# Nanobody interface on the DUF1249 domain protein (Gammaproteobacteria)

## The helical face and the starting binder

The most distinctive feature of this site is a phenylalanine on one of the target's helices, which three neighboring CDR2 side chains of the binder all touched at the start. The target is a DUF1249 domain-containing protein from a Gammaproteobacteria bacterium, and the binder is a nanobody. Nothing here was measured in a lab: the structures were computed, and each effect was called from how a structure prediction model scored the interface.

Target sequence: MKTLPKTSTHLNVCGSNFFKLRKLLQDFEGPRKSFEKSISKNEKVLIKFNLLSKTKHTLTYEVKHIHPEDSLNDFLIRFCVFIDAKMVEVISFQGEKPFPFYIKNKSVLQSSDEKHQQNTFFFDLLENLLTFAEEIIE

Starting nanobody: EVQLVESGGGLVQAGGSLRLSCAASGSIFNNGLSRWYRQAPGKQRELVASILRNLLTLYVDSVKGRFTISRDNAENTLYLQMNSLKPEDTAVYYCWDRDSTDPNLSYWGQGTQVTVSS

A model of the two together, with the target as the first chain:
């Protein structure tokens, strides 16, 4: 999948991420600034969301994956929530890159395709968290 | 057209091991979200394990510590290593892959039977 995505696909990912985030972090527009999700009740693997800044129209968050015994799989994502547009966009990604490019020309594939891949990673992360939170209660 | 084909199932005694494989054609696993599901006779299909880009692996409690999901993007193959198998692991195992660029698209394999005898 090396072609640039259609604009409508990217907008759909960013819009879907807003509603997934809202479902996952109940009352995230309220006063609560930190949300933690445990994805393994026995191993204490945590996903932590922290509000970094808030304006009238935007929220900036970070989300961390913390594994106590495997830091190679840790990641930190910063993202912006556009409240009125009901969209979320990833603004930075730290950790193992979402898409390991084989690049003969090192600069070409870091543009719009990389941004879309980061937001699709976020889409999949949120879907996993929503899925496992419902199954952990069993 | 994307096709996922599972293999590696079979009959094994309790305590044994199996390694399931899922080969993809028509698309690649794209370093996105992949999962294994299973369905025992008369029960609903249930999630077993998920892998997100080799960065995050998640397991249901009943298989944790015994099963390992992994993906080899160079071979375009998803794996499930199943150790310490129990009779309750008997099921048809399905691989599942979500398109990493269009989240409205997902793909299922046809399944491979795993039978664990006591």
């Amino acid at each position: 999948m090396k072609t640039l995505p259609k604009t409508s696909t990217h907008l759909n990912v960013c819009g879907s991420n807003f509603f997934k985030l809202r479902k996952l972090l109940q009352d995230f527009e309220g006063p609560r600034k930190s949300f933690e999700k445990s994805i393994s009740k026995n191993e204490k693997v945590l996903i932590k969301f922290n509000l970094l800044s808030k304006t009238k129209h935007t929220l900036t968050y970070e989300v961390k994956h913390i594994h106590p015994e495997d830091s190679l799989n840790d990641f930190l994502i910063r993202f912006c929530v556009f409240i009125d547009a009901k969209m979320v966009e990833v603004i930075s990604f730290q950790g193992e890159k979402p898409f390991p490019f084989y690049i003969k020309n090192k600069s070409v594939l870091q543009s719009s395709d990389e941004k879309h891949q980061q937001n699709t990673f976020f889409f999949d992360l949120l879907e996993n968290l929503l899925t496992f939170a419902e199954e952990i209660i069993e | 057209e994307v096709q996922l084909v599972e293999s590696g199932g079979g009959l094994v005694q309790a305590g044994g091991s199996l390694r399931l494989s899922c080969a993809a054609s028509g698309s690649i696993f794209n370093n996105g979200l992949s999962r294994w599901y299973r369905q025992a006779p008369g029960k609903q299909r249930e999630l077993v394990a998920s892998i997100l880009r080799n960065l995050l692996t998640l397991y249901v409690d009943s298989v944790k510590g015994r099963f390992t999901i992994s993906r080899d993007n160079a071979e375009n193959t998803l794996y499930l290593q199943m150790n310490s198998l129990k009779p309750e692991d008997t099921a048809v195992y399905y691989c599942w892959d979500r398109d990493s660029t269009d989240p409205n698209l997902s793909y299922w394999g046809q399944g491979t039977q795993v039978t664990v005898s006591s």

Both chains are numbered sequentially from the first residue shown.

That phenylalanine is target F121. In the starting model, binder L52, R53 and L55 lay against it, and L52 also reached target D124 and L125. Binder L58 covered target I39, N128 and F132, with S50 and framework L47 also against F132. L56 met target H65. From CDR1, L33 touched target D124 and R35 hydrogen-bonded to target N128. From CDR3, P103 sat against target V13 and F123, R98 also touched F123, and the backbone of T101 hydrogen-bonded to target H116.

## CDR2 across H65, L125 and F132

The first mutant carried one change in CDR2, L56->F. The verdict on L56->F was unchanged binding, as predicted. L56 had touched only target H65, while F56 spread over I39, I47, H65 and L125. Binder L55 lost its contact with target F121, which may have offset the wider aromatic contact. The working design kept L56.

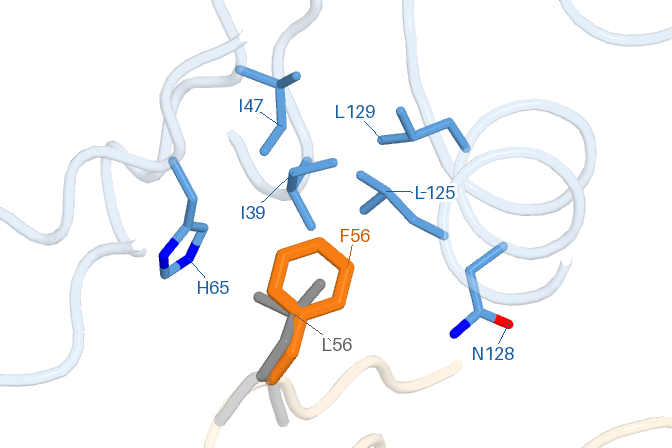
Binder L56->F, with the old side chain in gray, the new one in orange and target residues I39, I47, H65 and L125 in blue. Throughout, dashed lines are the polar contacts of just the one model drawn; the text counts only contacts that most of the models share.

The next mutant combined three CDR2 changes: S50->P, L52->Q and L58->S. With all three introduced, the predicted verdict for binding was impairment. P50 still met target F132. Q52 gained a hydrogen bond to D124 but lost L125, and S58 gained hydrogen bonds to K37 and N128 but lost I39. The pose shifted, costing binder R35 its bond to N128 and P103 its contact with F123. Polar side chains replacing two leucines in a greasy area probably contributed, though the three changes were not separated. None was kept.

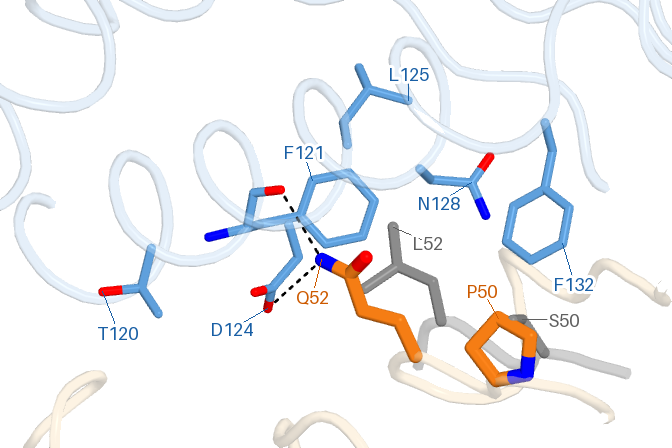
Binder L52->Q and S50->P near target F121, D124, L125 and F132.

## CDR1 by D124 and CDR3 by F123

Three CDR1 changes came together next: N30->L, N31->V and L33->N. The predicted grip of this mutant on the target neither tightened nor loosened. L30, like N30, made no steady contact. V31 rested on target P100, which N31 had only grazed, and N33 kept its contact with D124 while adding a hydrogen bond. In the shifted pose, S50 traded its packing against F132 for a hydrogen bond to N128, and P103 lost F123. These gains and losses may simply have balanced. The working design stayed as it was.

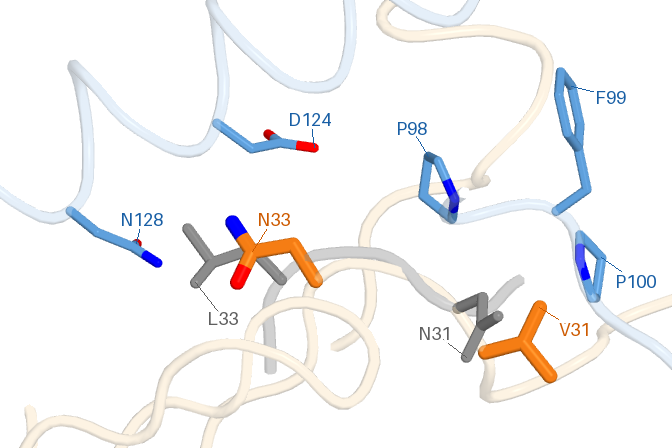
Binder L33->N and N31->V near target P100, D124 and N128.

A single CDR3 change followed, P103->V. The predicted binding call for P103->V against the target was a gain. Both side chains are hydrophobic, and V103 met the same two target residues as P103, V13 and F123. The pose shifted and binder R98 lost its contact with F123. The listed contacts therefore do not explain the improvement. V103 was carried forward into the working design.

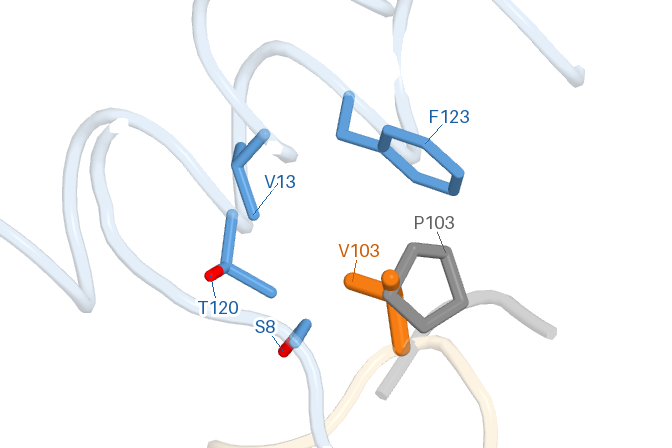
Binder P103->V beside target V13 and F123.

## The N73 and E96 edge, with V103 in place

With V103 in place, binder L55 lay against target N73, F75, E96 and F121, while R53 touched F121. The next mutant carried R53->F and L55->Y in CDR2, plus S100->V in CDR3. The verdict on this trio was reduced binding, again a prediction. F53 reached widely, to target F75, F93, P98 and F121. Y55 touched H65 and N73 and hydrogen-bonded to the backbone of N73, but lost F75, E96 and F121. V100, like S100, only brushed T120. The contacts lost at 55 may have outweighed those gained at 53, but the set cannot assign blame. The working design was unchanged.

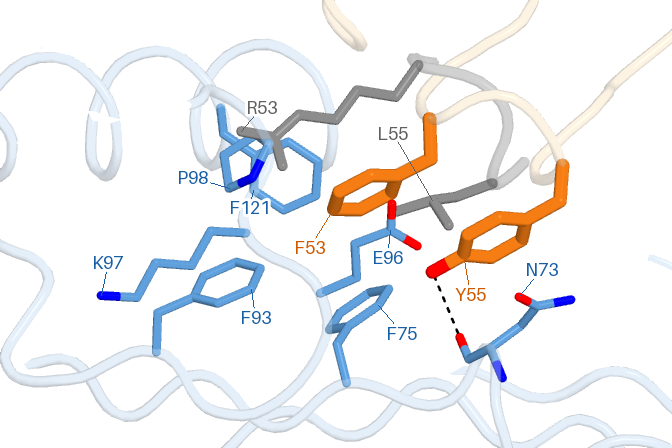
Binder L55->Y and R53->F near target N73, F75, E96 and F121, with the old binder laid onto the new pose.

CDR1 was then revisited with one change, L33->V. With L33->V introduced, the predicted verdict for binding was no change. The smaller V33 still touched target D124. Binder S50 gained a hydrogen bond to N128, and L55 lost F75. Since both side chains are hydrophobic and kept the same contact, this swap was plausibly a mild one. L33 stayed.

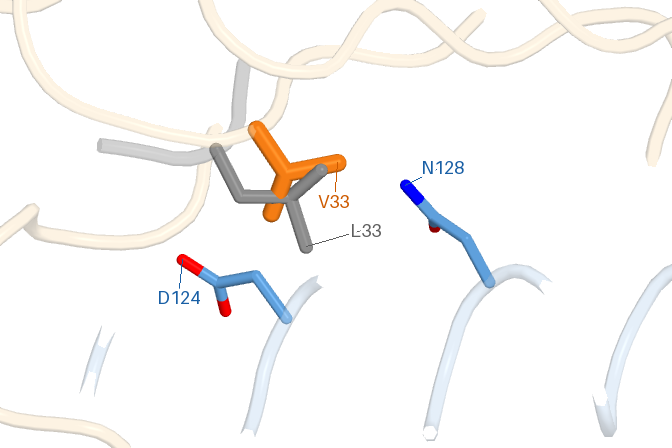
Binder L33->V beside target D124 and N128.

The next mutant joined L55->R in CDR2 with V103->R and N104->P in CDR3. Its predicted grip on the target loosened greatly. The model placed none of the three new side chains reliably, so their contacts cannot be read. What was given up is clearer: L55's contacts along N73, F75, E96 and F121, and V103's with V13 and F123. A charged arginine was probably a poor replacement for valine between those two hydrophobic residues, but the changes were not separated. All three were dropped.

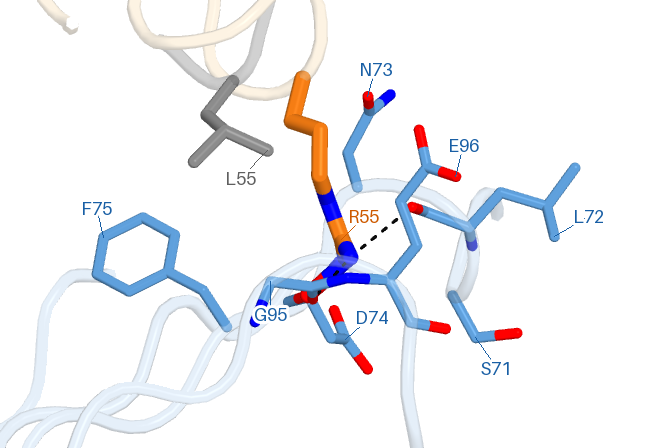
Binder L55->R near target N73, F75 and E96.

Position 103 was then tested alone with V103->G. The predicted binding call for V103->G against the target was a large loss. G103 made no steady contact, where V103 had covered target V13 and F123, and the pose shifted. Glycine has no side chain beyond a hydrogen, so the missing hydrophobic contact is the likely cause. The working design kept V103.

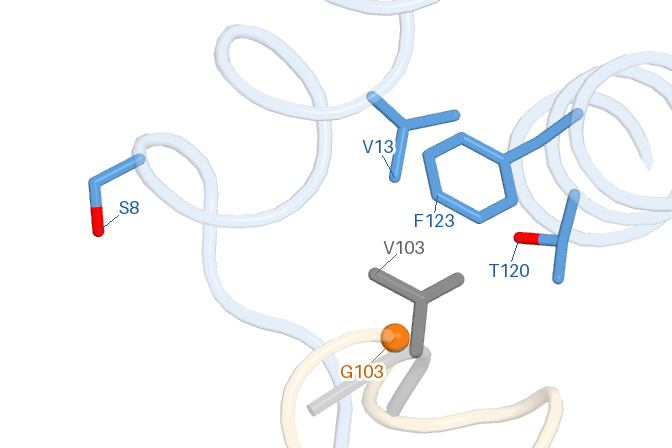
Binder V103->G beside target V13 and F123.

Another three-part mutant carried L55->E in CDR2 with T101->R and N104->Q in CDR3. The verdict on it was strongly reduced binding, by prediction. E55 lost every steady contact that L55 had made. R101 kept the backbone hydrogen bond to target H116, which does not depend on the side chain. Q104 grazed N12 instead of K6, T7 and S8, and S50 gained a hydrogen bond to N128. An acidic side chain beside target E96 probably sat badly, though the other two changes may have added to the loss. None was adopted.

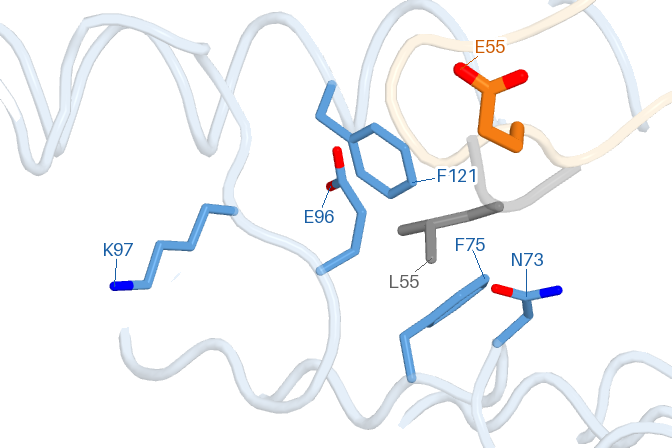
Binder L55->E near target N73, F75, E96 and F121.

Arginine returned at 55 in different company: L55->R and Y59->F in CDR2, with D102->K in CDR3. With these introduced, the predicted verdict for binding was impairment. R55 formed a hydrogen bond to target N73 and a salt bridge with E96, but gave up F75 and F121. F59 brushed F132 as Y59 had. D102 had lain near target K6 and S8, while K102 lay near T9. The new polar contacts evidently did not make up for the rest, perhaps because two hydrophobic contacts were gone. The working design kept its original residues here.

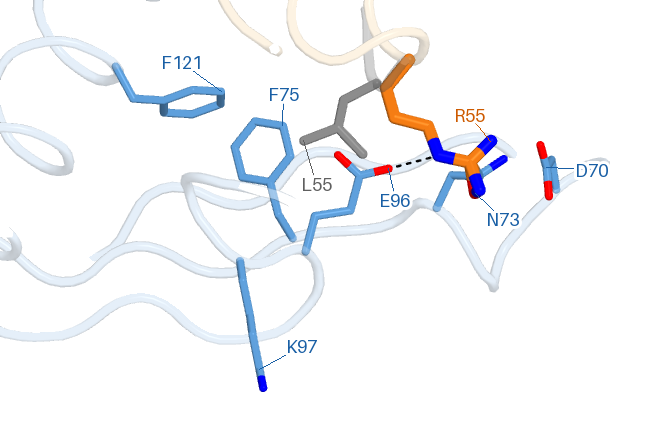
Binder L55->R near target N73, F75, E96 and F121.

## Aromatic neighbors: F99, F121 and F132

The next mutant combined I28->F in CDR1 with R53->K and L58->F in CDR2. The predicted grip of this variant on the target tightened. F28, like I28, made no steady contact. K53 kept F121 and added target F99. F58 met the same residues as L58: I39, N128 and F132. Binder S50 gained a hydrogen bond to N128, and L56 gained F75. A larger aromatic side chain against F132 may have helped, but no single change can be credited. F28, K53 and F58 all joined V103 in the working design.

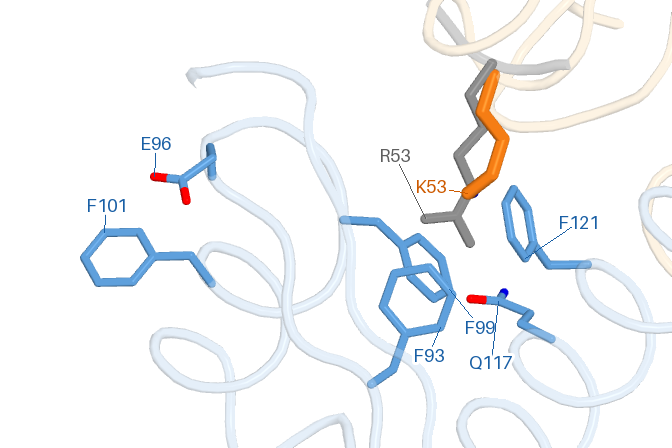
Binder R53->K near target F99 and F121.

From this new base, a mutant carried L55->I and F58->L in CDR2 and S106->G in CDR3. The predicted binding call for the trio against the target was a large loss. I55 kept target N73 and gained F75 but lost F121. L58, the starting residue, still met I39, N128 and F132. Binder L56 lost both H65 and F75, and position 106 made no steady contact either way. Losing the aromatic ring at 58 may have contributed, but the contacts alone do not explain so large a drop. All three were rejected.

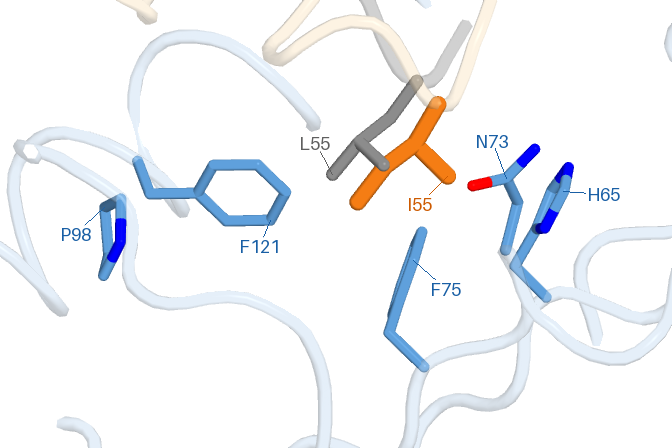
Binder L55->I near target N73, F75 and F121.

One CDR2 change was then tested alone, L52->Y. The verdict on L52->Y was strongly reduced binding, as predicted. Y52 held all of L52's contacts, with target F121, D124 and L125, and added a hydrogen bond to the backbone of F121. Elsewhere F58 gained L129, V103 gained T120 and L55 lost F121. On contacts alone this looked favorable. The bulkier, more polar side chain may have fitted poorly, since the whole pose shifted. L52 was retained.

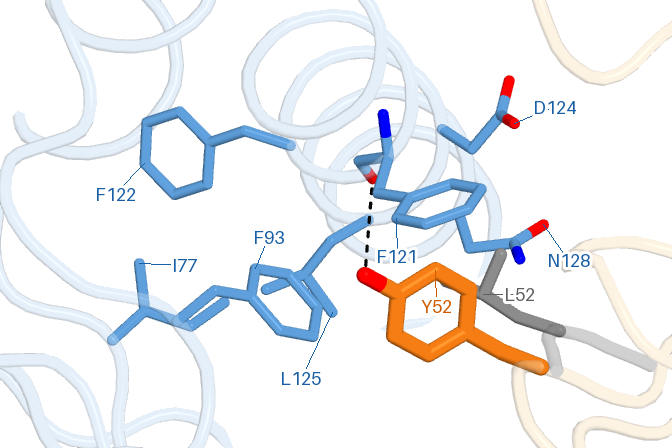
Binder L52->Y near target F121, D124 and L125.

The following mutant carried L33->N in CDR1, L52->F in CDR2 and S100->Q in CDR3. With these introduced, the predicted verdict for binding was severe impairment. No new side chain was placed reliably, so no contact explains the result. N33 had been tolerated in an earlier mutant, which leaves the bulkier F52 as a reasonable suspect, without proof. The working design did not change.

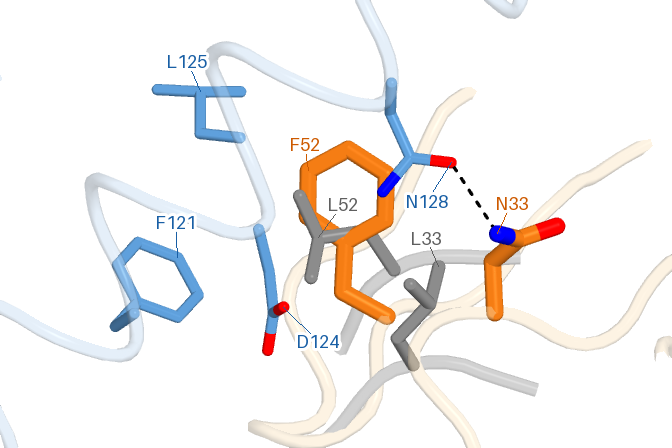
Binder L52->F and L33->N near target F121, D124, L125 and N128.

Next came F58->Y and Y59->W in CDR2 with T101->S in CDR3. The predicted grip of this mutant on the target loosened greatly. Y58 kept I39, N128 and F132, and W59 still only grazed F132. S101 lost the backbone hydrogen bond to target H116. Binder R98 gained contact with F123 and a salt bridge with E127. The lost bond to H116 is the clearest possible reason, but the added hydroxyl at 58 was not ruled out. None was kept.

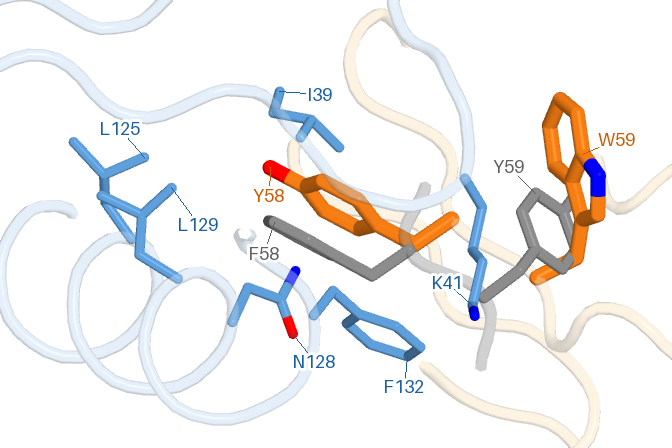
Binder F58->Y and Y59->W near target I39, N128 and F132.

A further mutant combined L52->F and F58->L in CDR2 with V103->K in CDR3. The predicted binding call against the target was a large loss. Again the new side chains had no dependable placement. A charged lysine was probably unsuited to the hydrophobic spot beside V13 and F123, though F52 and L58 were also present. The working design stood.

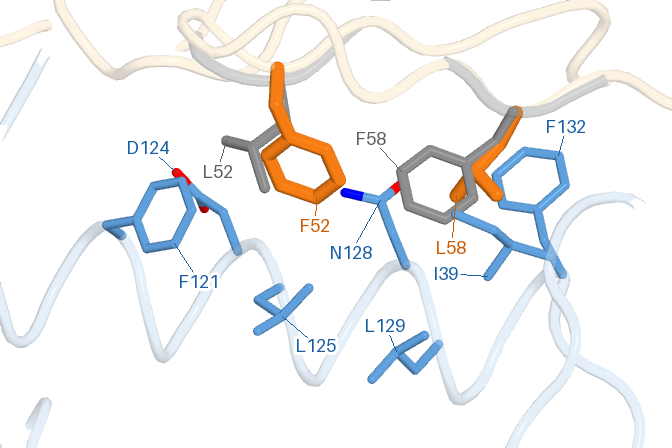
Binder L52->F and F58->L near target F121, D124, L125 and F132, with the variant laid onto the earlier design's pose.

## The final complex

The best design carried I28->F, R53->K, L58->F and P103->V, and was predicted to bind far better than the start.

Final nanobody: EVQLVESGGGLVQAGGSLRLSCAASGSFFNNGLSRWYRQAPGKQRELVASILKNLLTFYVDSVKGRFTISRDNAENTLYLQMNSLKPEDTAVYYCWDRDSTDVNLSYWGQGTQVTVSS

Its modelled interface was only moderately confident. Besides the contacts above, binder R98 formed a salt bridge with target D124, while binder D61 lay close to target E134, an untested pairing of like charges.

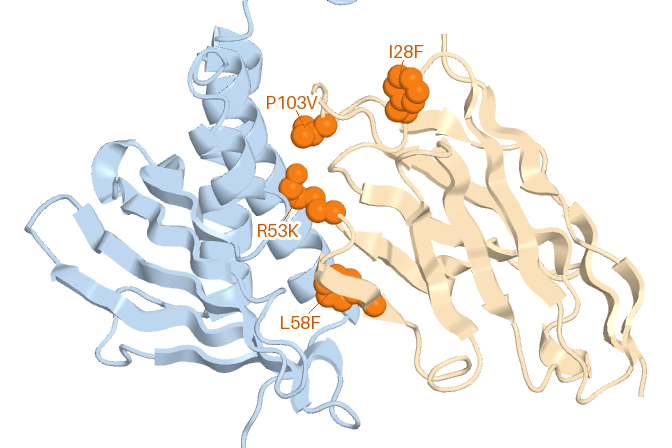
The whole final complex, with the target in pale blue, the binder in pale orange and the side chains that differ from the start as orange spheres.

## What this target wants from a binder

The predictions favor a compact hydrophobic side chain at 103, against target V13 and F123. Valine did best, and glycine failed on its own. Lysine and arginine appeared only in failing combinations, but are best avoided.

They favor leucine at 52, against F121, D124 and L125. Tyrosine alone was costly despite an extra hydrogen bond, and glutamine and phenylalanine both appeared in losing sets. Leucine also looks safest at 55, where tyrosine, arginine, glutamate and isoleucine all came in losing sets, never alone.

Phenylalanine at 58, against I39, N128 and F132, and lysine at 53, near F99 and F121, are favored more tentatively, because they arrived together. Serine and tyrosine at 58, and phenylalanine at 53, appeared only in losing sets.

Position 33, beside D124, looks tolerant of valine and perhaps asparagine, and 56 accepts leucine or phenylalanine equally. Keeping T101, with its backbone bond to H116, is prudent. Above all, a longer list of contacts did not reliably mean better predicted binding here.